Engineer: The target is the toxin CcdB from Desulfuromonadia: MAQFDVYENADPESRTVIPFLLDVQHDLHQKLATRTVIPLVPIFSTDMEIKKLCPRFKVMGQDVAMSTPEMAGYPVCDLGIKVMSLTEDRTEILGAIDFLLSGF

The starting design is an 86-residue minibinder: GGDDDDDDELERLEAERQYAIHRFNFERQKAVAERFGISPEMLEVLEEQERVLEELKKASSGYEPLIAKLARLTFRLRVLIHRAKQ

Predicted complex (target, then binder):
């Protein structure tokens, strides 16, 4: 479990709307039973967003957008199967979070 | 010792961060829901989100269950809003 890991959403009520969760929790905060996650949602289910704010990725063959304004604390025990890491995209992911908080 | 004190401070700082994140998300989701008409089911979720946010703000310990509940409510409201757009 590490920053920028991507998990399948295991919740049957929301998985069709939110297929994946992106873990953005800083590794220094691993003692907590929750992590800060951002939904990765199908491109068609979001308004055209500023790409700096809502970057797009391909996860398990699916085109998804990082729904940065919907970041949320999420229980570790509810995380599904890890499907990949977006560590190589850390600059873009962190840039989107900074843009949300600062407007730049 | 320092590690135990550092752990308590980290937990408190994380709770403050999660409060801010969930408060921001709550206000955003509420505004989105209002555009599509708040159903009775959505209203129940919004009221519970606000109640849990108030409880988290006042808490001095036991943050984890409150944060977990906020996460579940947030995702549930997104599903309800999505269904309303259908």
């Amino acid at each position: 479990m590490a920053q920028f890991d991507v998990y399948e959403n295991a919740d049957p009520e929301s998985r069709t709307v939110i297929p994946f969760l992106l873990d953005v929790q800083h590794d220094l905060h691993q003692k907590l039973a929750t992590r800060t996650v951002i939904p990765l949602v199908p491109i068609f289910s979001t308004d055209m967003e500023i790409k700096k704010l809502c970057p797009r990725f391909k996860v398990m063959g699916q085109d998804v957008a990082m729904s940065t304004p919907e970041m949320a604390g999420y229980p570790v025990c509810d995380l599904g199967i890890k499907v990949m890491s977006l560590t190589e995209d850390r600059t873009e992911i962190l840039g989107a979070i900074d843009f949300l908080l600062s407007g730049f | 010792g320092g590690d135990d004190d550092d752990d308590d401070e980290l937990e408190r700082l994380e709770a403050e961060r999660q409060y801010a994140i969930h408060r921001f998300n709550f206000e955003r989701q509420k505004a989105v829901a209002e555009r599509f008409g708040i159903s009775p089911e959505m209203l129940e979720v919004l009221e519970e989100q606000e109640r849990v946010l108030e409880e988290l703000k006042k808490a001095s310990s036991g943050y984890e269950p409150l944060i977990a509940k906020l996460a579940r409510l947030t995702f549930r409201l997104r599903v309800l809003i999505h269904r309303a757009k259908q």

What does the site look like?

Analyst: The target offers a strand running from Ala72 to Pro75, preceded by a loop carrying Pro69 and the acidic Glu70. Around these lie the polar Thr34 and Thr36 and the hydrophobic Val17, Ile18, Leu21, Leu100 and Phe104. The starting binder has no reliable placement on the target. All structures and outcomes here are computed, with no experimental backing.

Engineer: Weaker or stronger: the binder with His22→Phe/Arg78→His?

Analyst: Much stronger, in the prediction. The binder now takes a defined position. In helix 1, Phe22 lies against target Ala72 and Gly73, whose small size leaves room for a ring. In helix 3, His78 touches target Ile18 and hydrogen-bonds to Glu70. Either change could be responsible, and both enter the parent sequence, on which the next design builds.

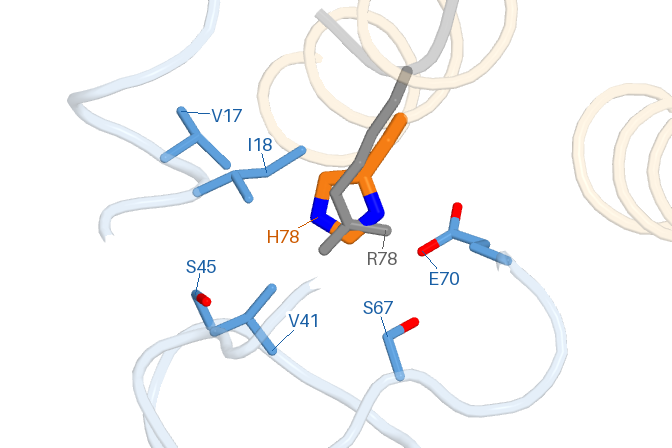
Arg78→His near target Ile18 and Glu70, with the old side chain gray, the new one orange and target residues blue. Throughout, dashed lines are the polar contacts of just the one model drawn; the text counts only contacts that most of the models share.

Engineer: Tell me whether Ile67→Tyr/Phe75→Leu affects binding.

Analyst: It seems to: predicted binding weakens sharply. In the parent's helix 3, Ile67 meets target Thr34 and Gly73, while Phe75 nestles among target Ile18, Leu21, Pro39, Ala72 and Tyr74. The variant cannot be placed reliably. Tyrosine may crowd its spot, or leucine may underfill the hydrophobic patch. Neither is kept.

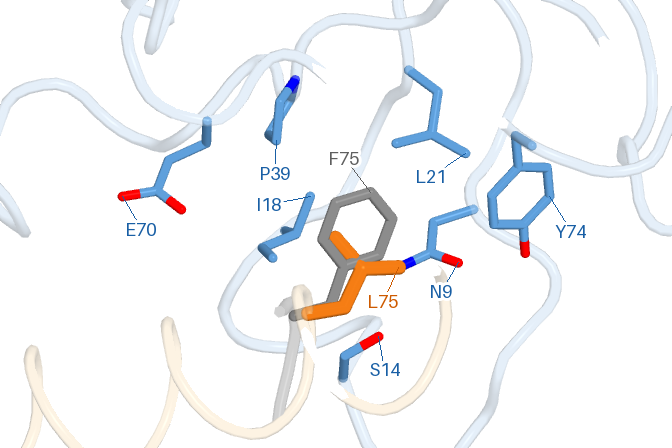
Phe75→Leu near target Ile18, Leu21, Pro39 and Tyr74.

Engineer: Claim: the Asp5→Glu variant binds better than the parent sequence. Agree or disagree?

Analyst: Disagree; it's predicted to be about equal. Neither acid, early in helix 1, keeps contact with the target. A salt bridge between binder Arg76 and target Glu13 disappears without evident cost. Asp5 stays.

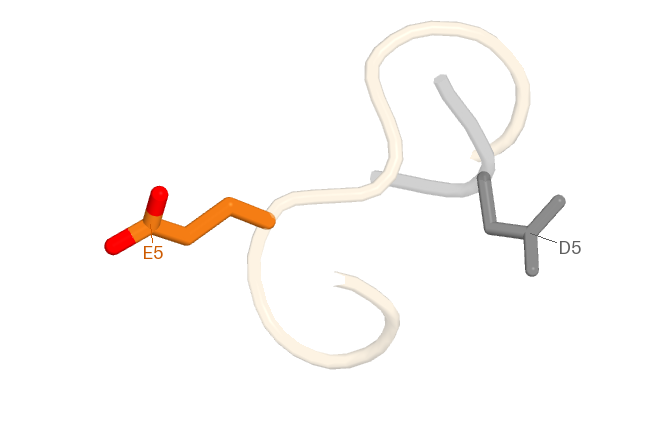
Asp5→Glu, with the old binder overlaid on the new pose and no target residue close enough to draw.

Engineer: Does Arg28→Tyr strengthen binding?

Analyst: Yes, predicted binding strengthens greatly. Arginine at this helix 1 position touches only target Pro69, whereas tyrosine lies against both Pro69 and Glu70. A rigid ring plausibly covers this loop better than a flexible, charged chain. Binder Phe75 loses target Pro39 and binder His82 loses target Ser45, yet Tyr28 joins the parent sequence.

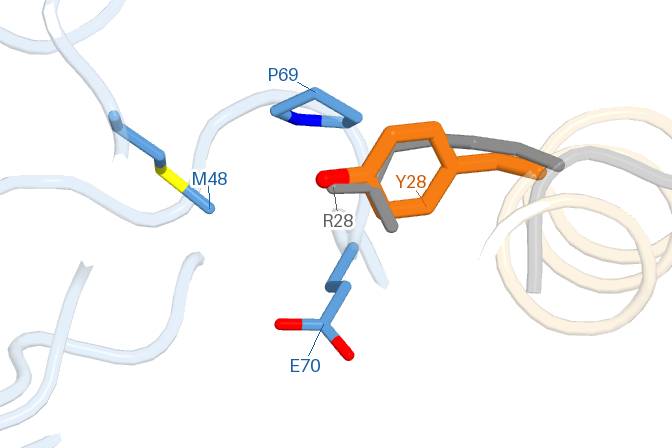
Arg28→Tyr beside target Met48, Pro69 and Glu70.

Engineer: Weaker or stronger with Thr74→Leu?

Analyst: Stronger, as modelled. Threonine in helix 3 only grazes target Glu70, while the longer leucine rests against it, probably using the nonpolar part of the glutamate. Binder Phe24 and Phe75 also gain target Phe104 and Ser14, respectively, although binder Asn25 loses a hydrogen bond to the Glu70 backbone. Leu74 is carried forward.

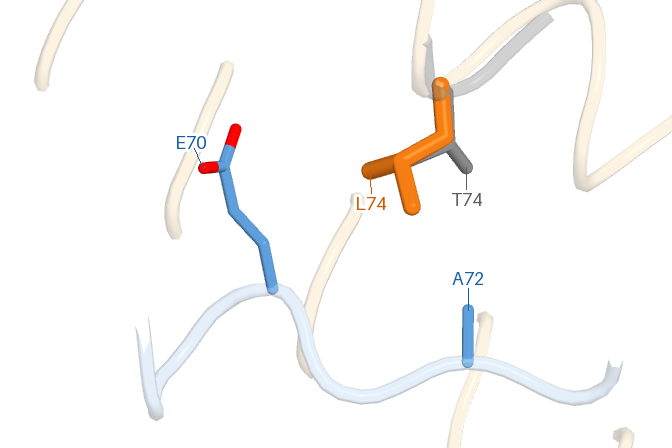
Thr74→Leu beside target Glu70 and Ala72.

Engineer: Tell me whether Phe24→Tyr affects binding.

Analyst: It doesn't appear to in the prediction. Phe24, in helix 1, touches target Pro69, Leu100 and Phe104, and tyrosine keeps the first two. Elsewhere, some packing is gained and some polar contacts are lost. The hydroxyl brings no net benefit, so Phe24 stays.

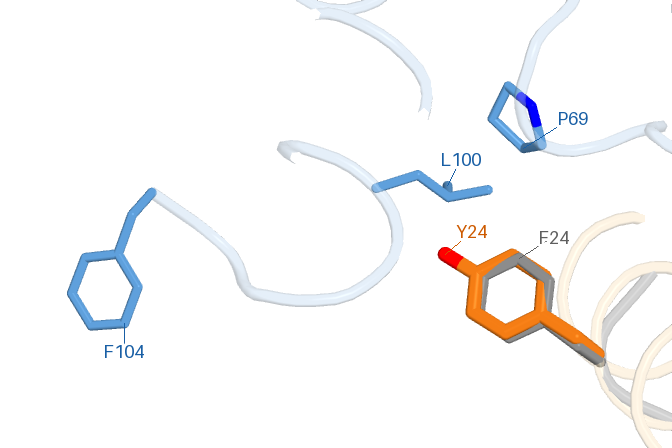
Phe24→Tyr near target Pro69, Leu100 and Phe104.

Engineer: Claim: Ala68→Gly makes a better binder. Agree or disagree?

Analyst: Disagree; computed binding is about equal. Alanine in helix 3 rests on target Pro75, which glycine hardly reaches. That methyl contact seems to matter little, and the parent is unchanged.

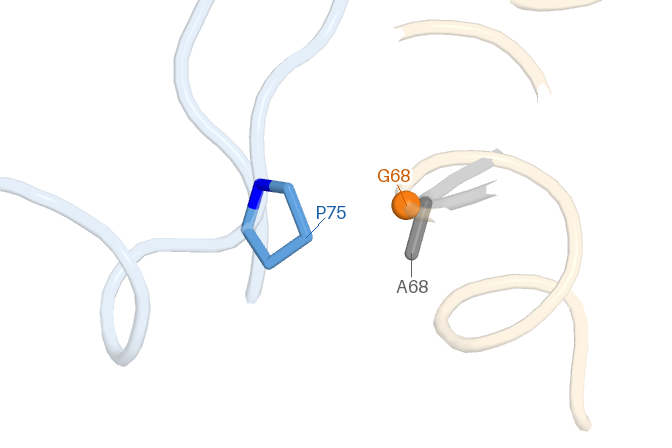
Ala68→Gly beside target Pro75.

Engineer: Does Ala71→Pro strengthen binding?

Analyst: No, predicted binding gets much weaker. Both residues touch target Tyr74, but proline lacks a backbone amide hydrogen and may distort helix 3. Contacts shift elsewhere too, with binder Glu64 losing target Ala33. Ala71 stays.

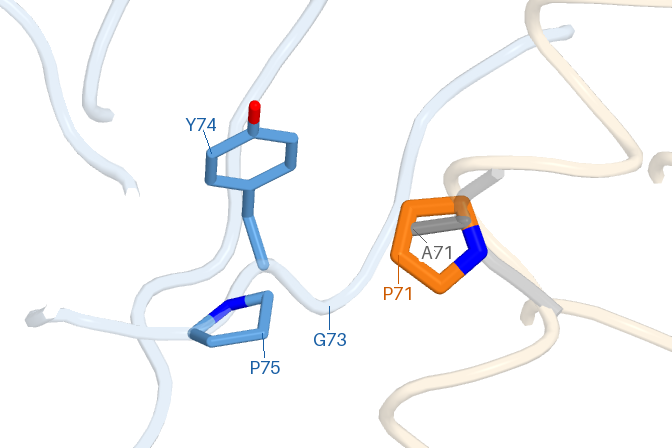
Ala71→Pro near target Gly73, Tyr74 and Pro75.

Engineer: Weaker or stronger: the binder with Phe22→Ser?

Analyst: Weaker, by prediction. The ring covers target Ala72 and Gly73, whereas serine makes no lasting contact. It is probably too small and polar for this surface, so Phe22 remains.

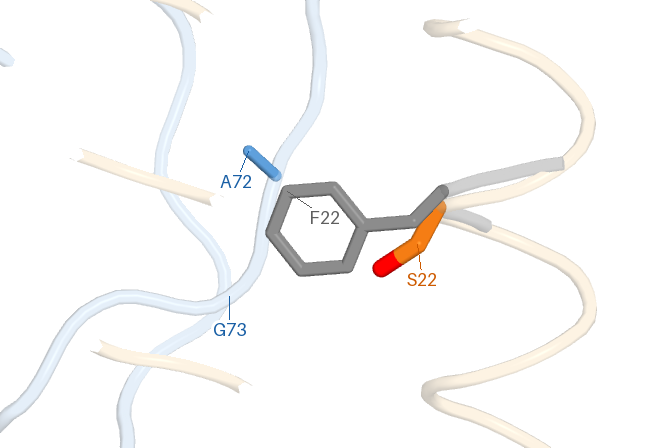
Phe22→Ser beside target Ala72 and Gly73.

Engineer: Tell me whether Phe22→Tyr/Asn25→Met affects binding.

Analyst: It seems to: modelled binding weakens greatly, and the binder loses its defined position. In the parent's helix 1, Asn25 touches target Glu70 and hydrogen-bonds to the Met71 backbone, a bond methionine's side chain cannot replace. Tyrosine's hydroxyl might also fit poorly by target Ala72 and Gly73. The effects can't be separated, and both changes are dropped.

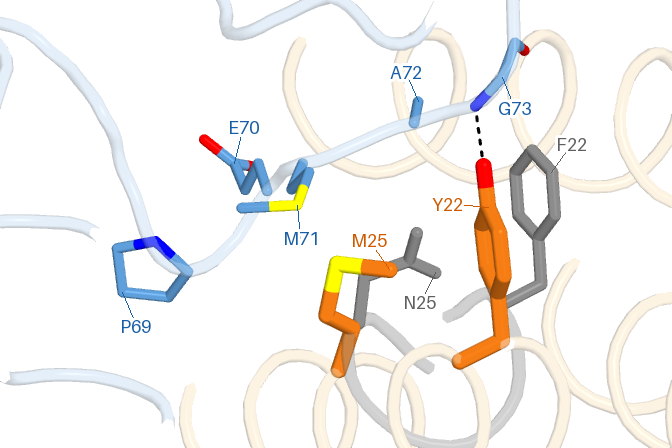
Phe22→Tyr/Asn25→Met along target Pro69 to Gly73.

Engineer: Claim: Arg17→Met improves on the parent sequence. Agree or disagree?

Analyst: Disagree; expected binding is about equal. Arginine here in helix 1 has no persistent partner on the target, and methionine only brushes target Thr36. Arg17 stays.

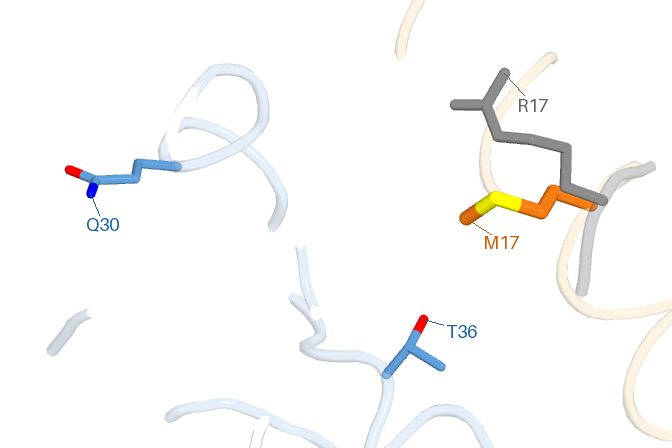
Arg17→Met near target Gln30 and Thr36.

Engineer: Does Ile67→Val strengthen binding?

Analyst: No, predicted binding stays about the same. Valine retains isoleucine's contacts with target Thr34 and Gly73, so a smaller branched side chain seems sufficient. The parent keeps Ile67.

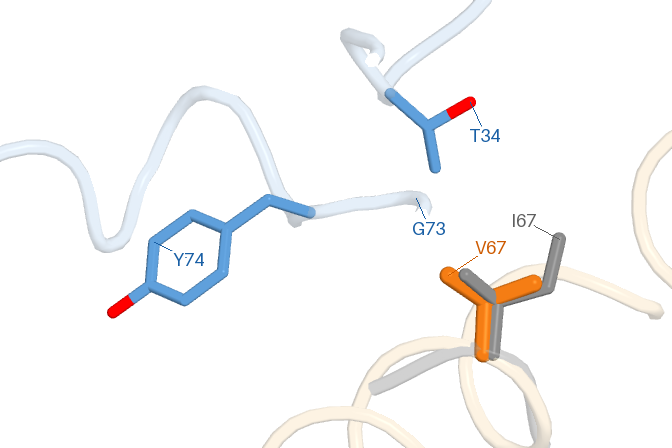
Ile67→Val near target Thr34, Gly73 and Tyr74.

Engineer: Weaker or stronger with Phe24→Arg/His82→Arg?

Analyst: Neither, as computed. Arg24 keeps target Leu100 but gives up Pro69 and Phe104. Late in helix 3, Arg82 keeps histidine's contact with target Val17 and adds Ser45. The effects may cancel, or both positions may be tolerant. Neither change is adopted.

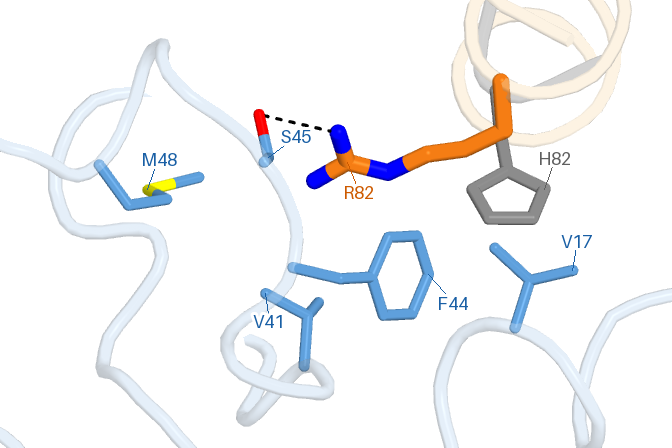
His82→Arg near target Val17, Phe44 and Ser45.

Engineer: Tell me whether Leu13→Met/Gln18→Asn affects binding.

Analyst: It isn't predicted to. Both sit in helix 1, where neither residue at 13 engages the target. Gln18 hydrogen-bonds to target Thr36 and the Gly73 backbone, while the shorter asparagine bonds to target Thr34, as binder Glu14 now does. These polar contacts may substitute for one another. The parent stands.

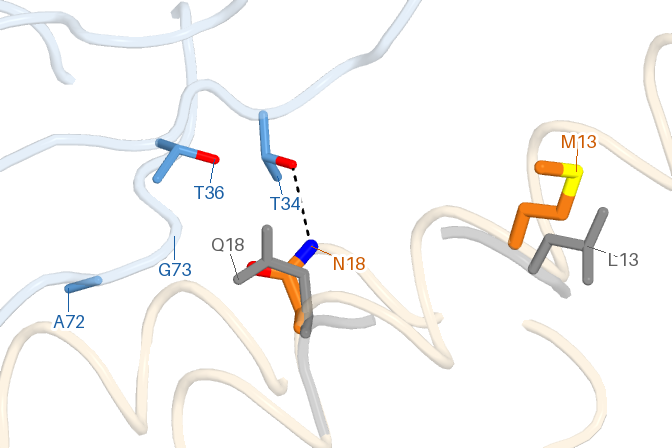
Leu13→Met/Gln18→Asn with target Thr34, Thr36 and Gly73.

Engineer: Claim: the Tyr63→Pro variant is a better binder. Agree or disagree?

Analyst: Disagree; it's modelled as about equal. Neither residue holds a target contact. Position 63 lies earlier in helix 3 than 71, which may make proline easier to accommodate. Tyr63 stays.

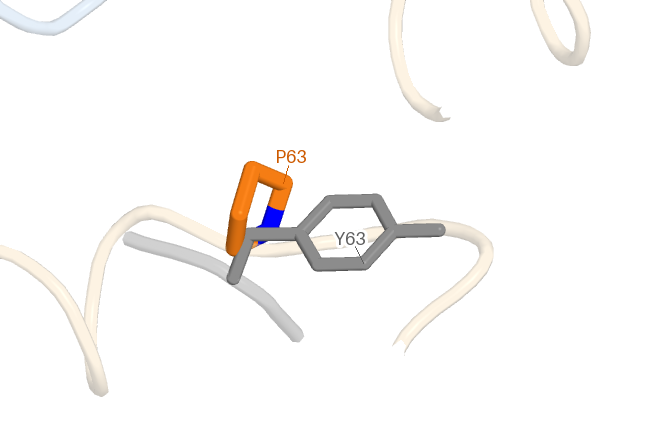
Tyr63→Pro, with no target residue close enough to draw.

Engineer: Does Leu13→Met alone strengthen binding?

Analyst: No, computed binding stays about the same. Neither side chain engages the target, and binder Phe24 loses target Phe104 without apparent penalty. Leu13 remains.

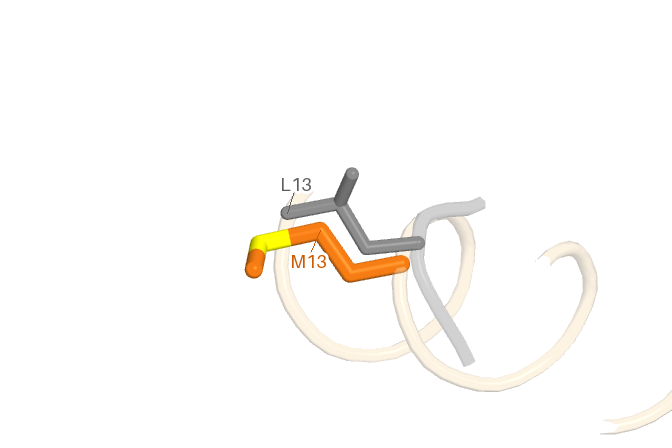
Leu13→Met, with no target residue near enough to show.

Engineer: Weaker or stronger: the binder with Phe22→Gln?

Analyst: Much weaker, in the prediction. Glutamine keeps target Ala72 but loses Gly73, and binder Asp7 loses its salt bridge to target Lys31. A polar amide is probably a poor substitute for the ring, though the contacts don't clearly explain why it fares worse than serine. Phe22 stays.

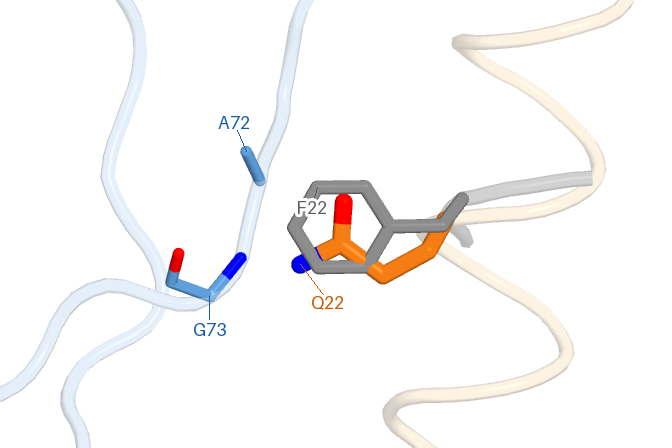
Phe22→Gln beside target Ala72 and Gly73.

Engineer: Tell me whether Gln86→Asn affects binding.

Analyst: It doesn't appear to, as modelled. Neither amide, in the loop ending the binder, holds on to the target. The change is not kept.

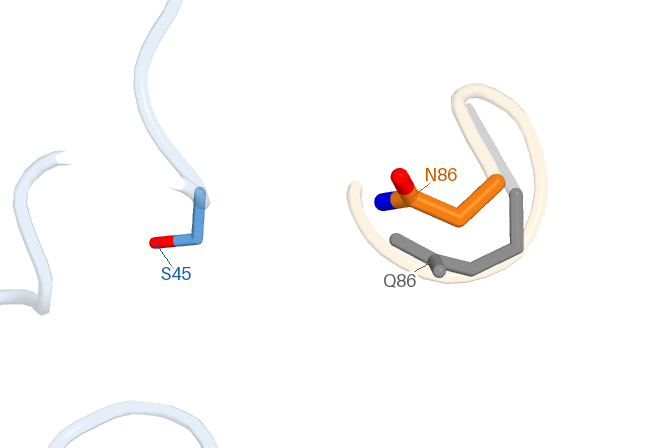
Gln86→Asn near target Ser45.

Engineer: Which design comes out best overall?

Analyst: The one carrying His22→Phe/Arg28→Tyr/Thr74→Leu/Arg78→His, which has a confidently modelled interface and is predicted to bind far better than the start: GGDDDDDDELERLEAERQYAIFRFNFEYQKAVAERFGISPEMLEVLEEQERVLEELKKASSGYEPLIAKLARLLFRLHVLIHRAKQ

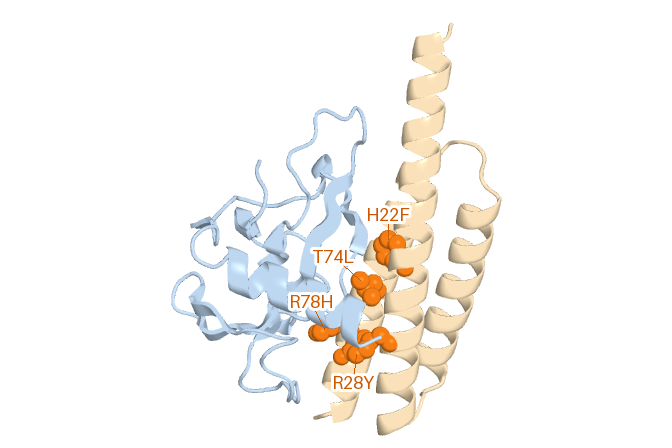
The final complex, with the target pale blue, the binder pale orange and side chains that differ from the start as orange spheres.

Engineer: What does this target want from a binder?

Analyst: The predictions favor aromatic and hydrophobic packing from helices 1 and 3. That means Phe22 over target Ala72 and Gly73, Tyr28 across target Pro69 and Glu70, and Leu74 against that same glutamate. They also support keeping Phe75 in the target's hydrophobic patch, and His78 and Asn25 as hydrogen-bonding partners for the target's Glu70 and Met71, though changes at these three positions come only in pairs with others.

The predictions disfavor serine or glutamine at 22, proline in mid-helix at 71, and the pairs Ile67→Tyr/Phe75→Leu and Phe22→Tyr/Asn25→Met. Either isoleucine or valine suits 67, positions 18, 24, 68 and 82 allow some variation, and the changes away from the interface bring no predicted gain.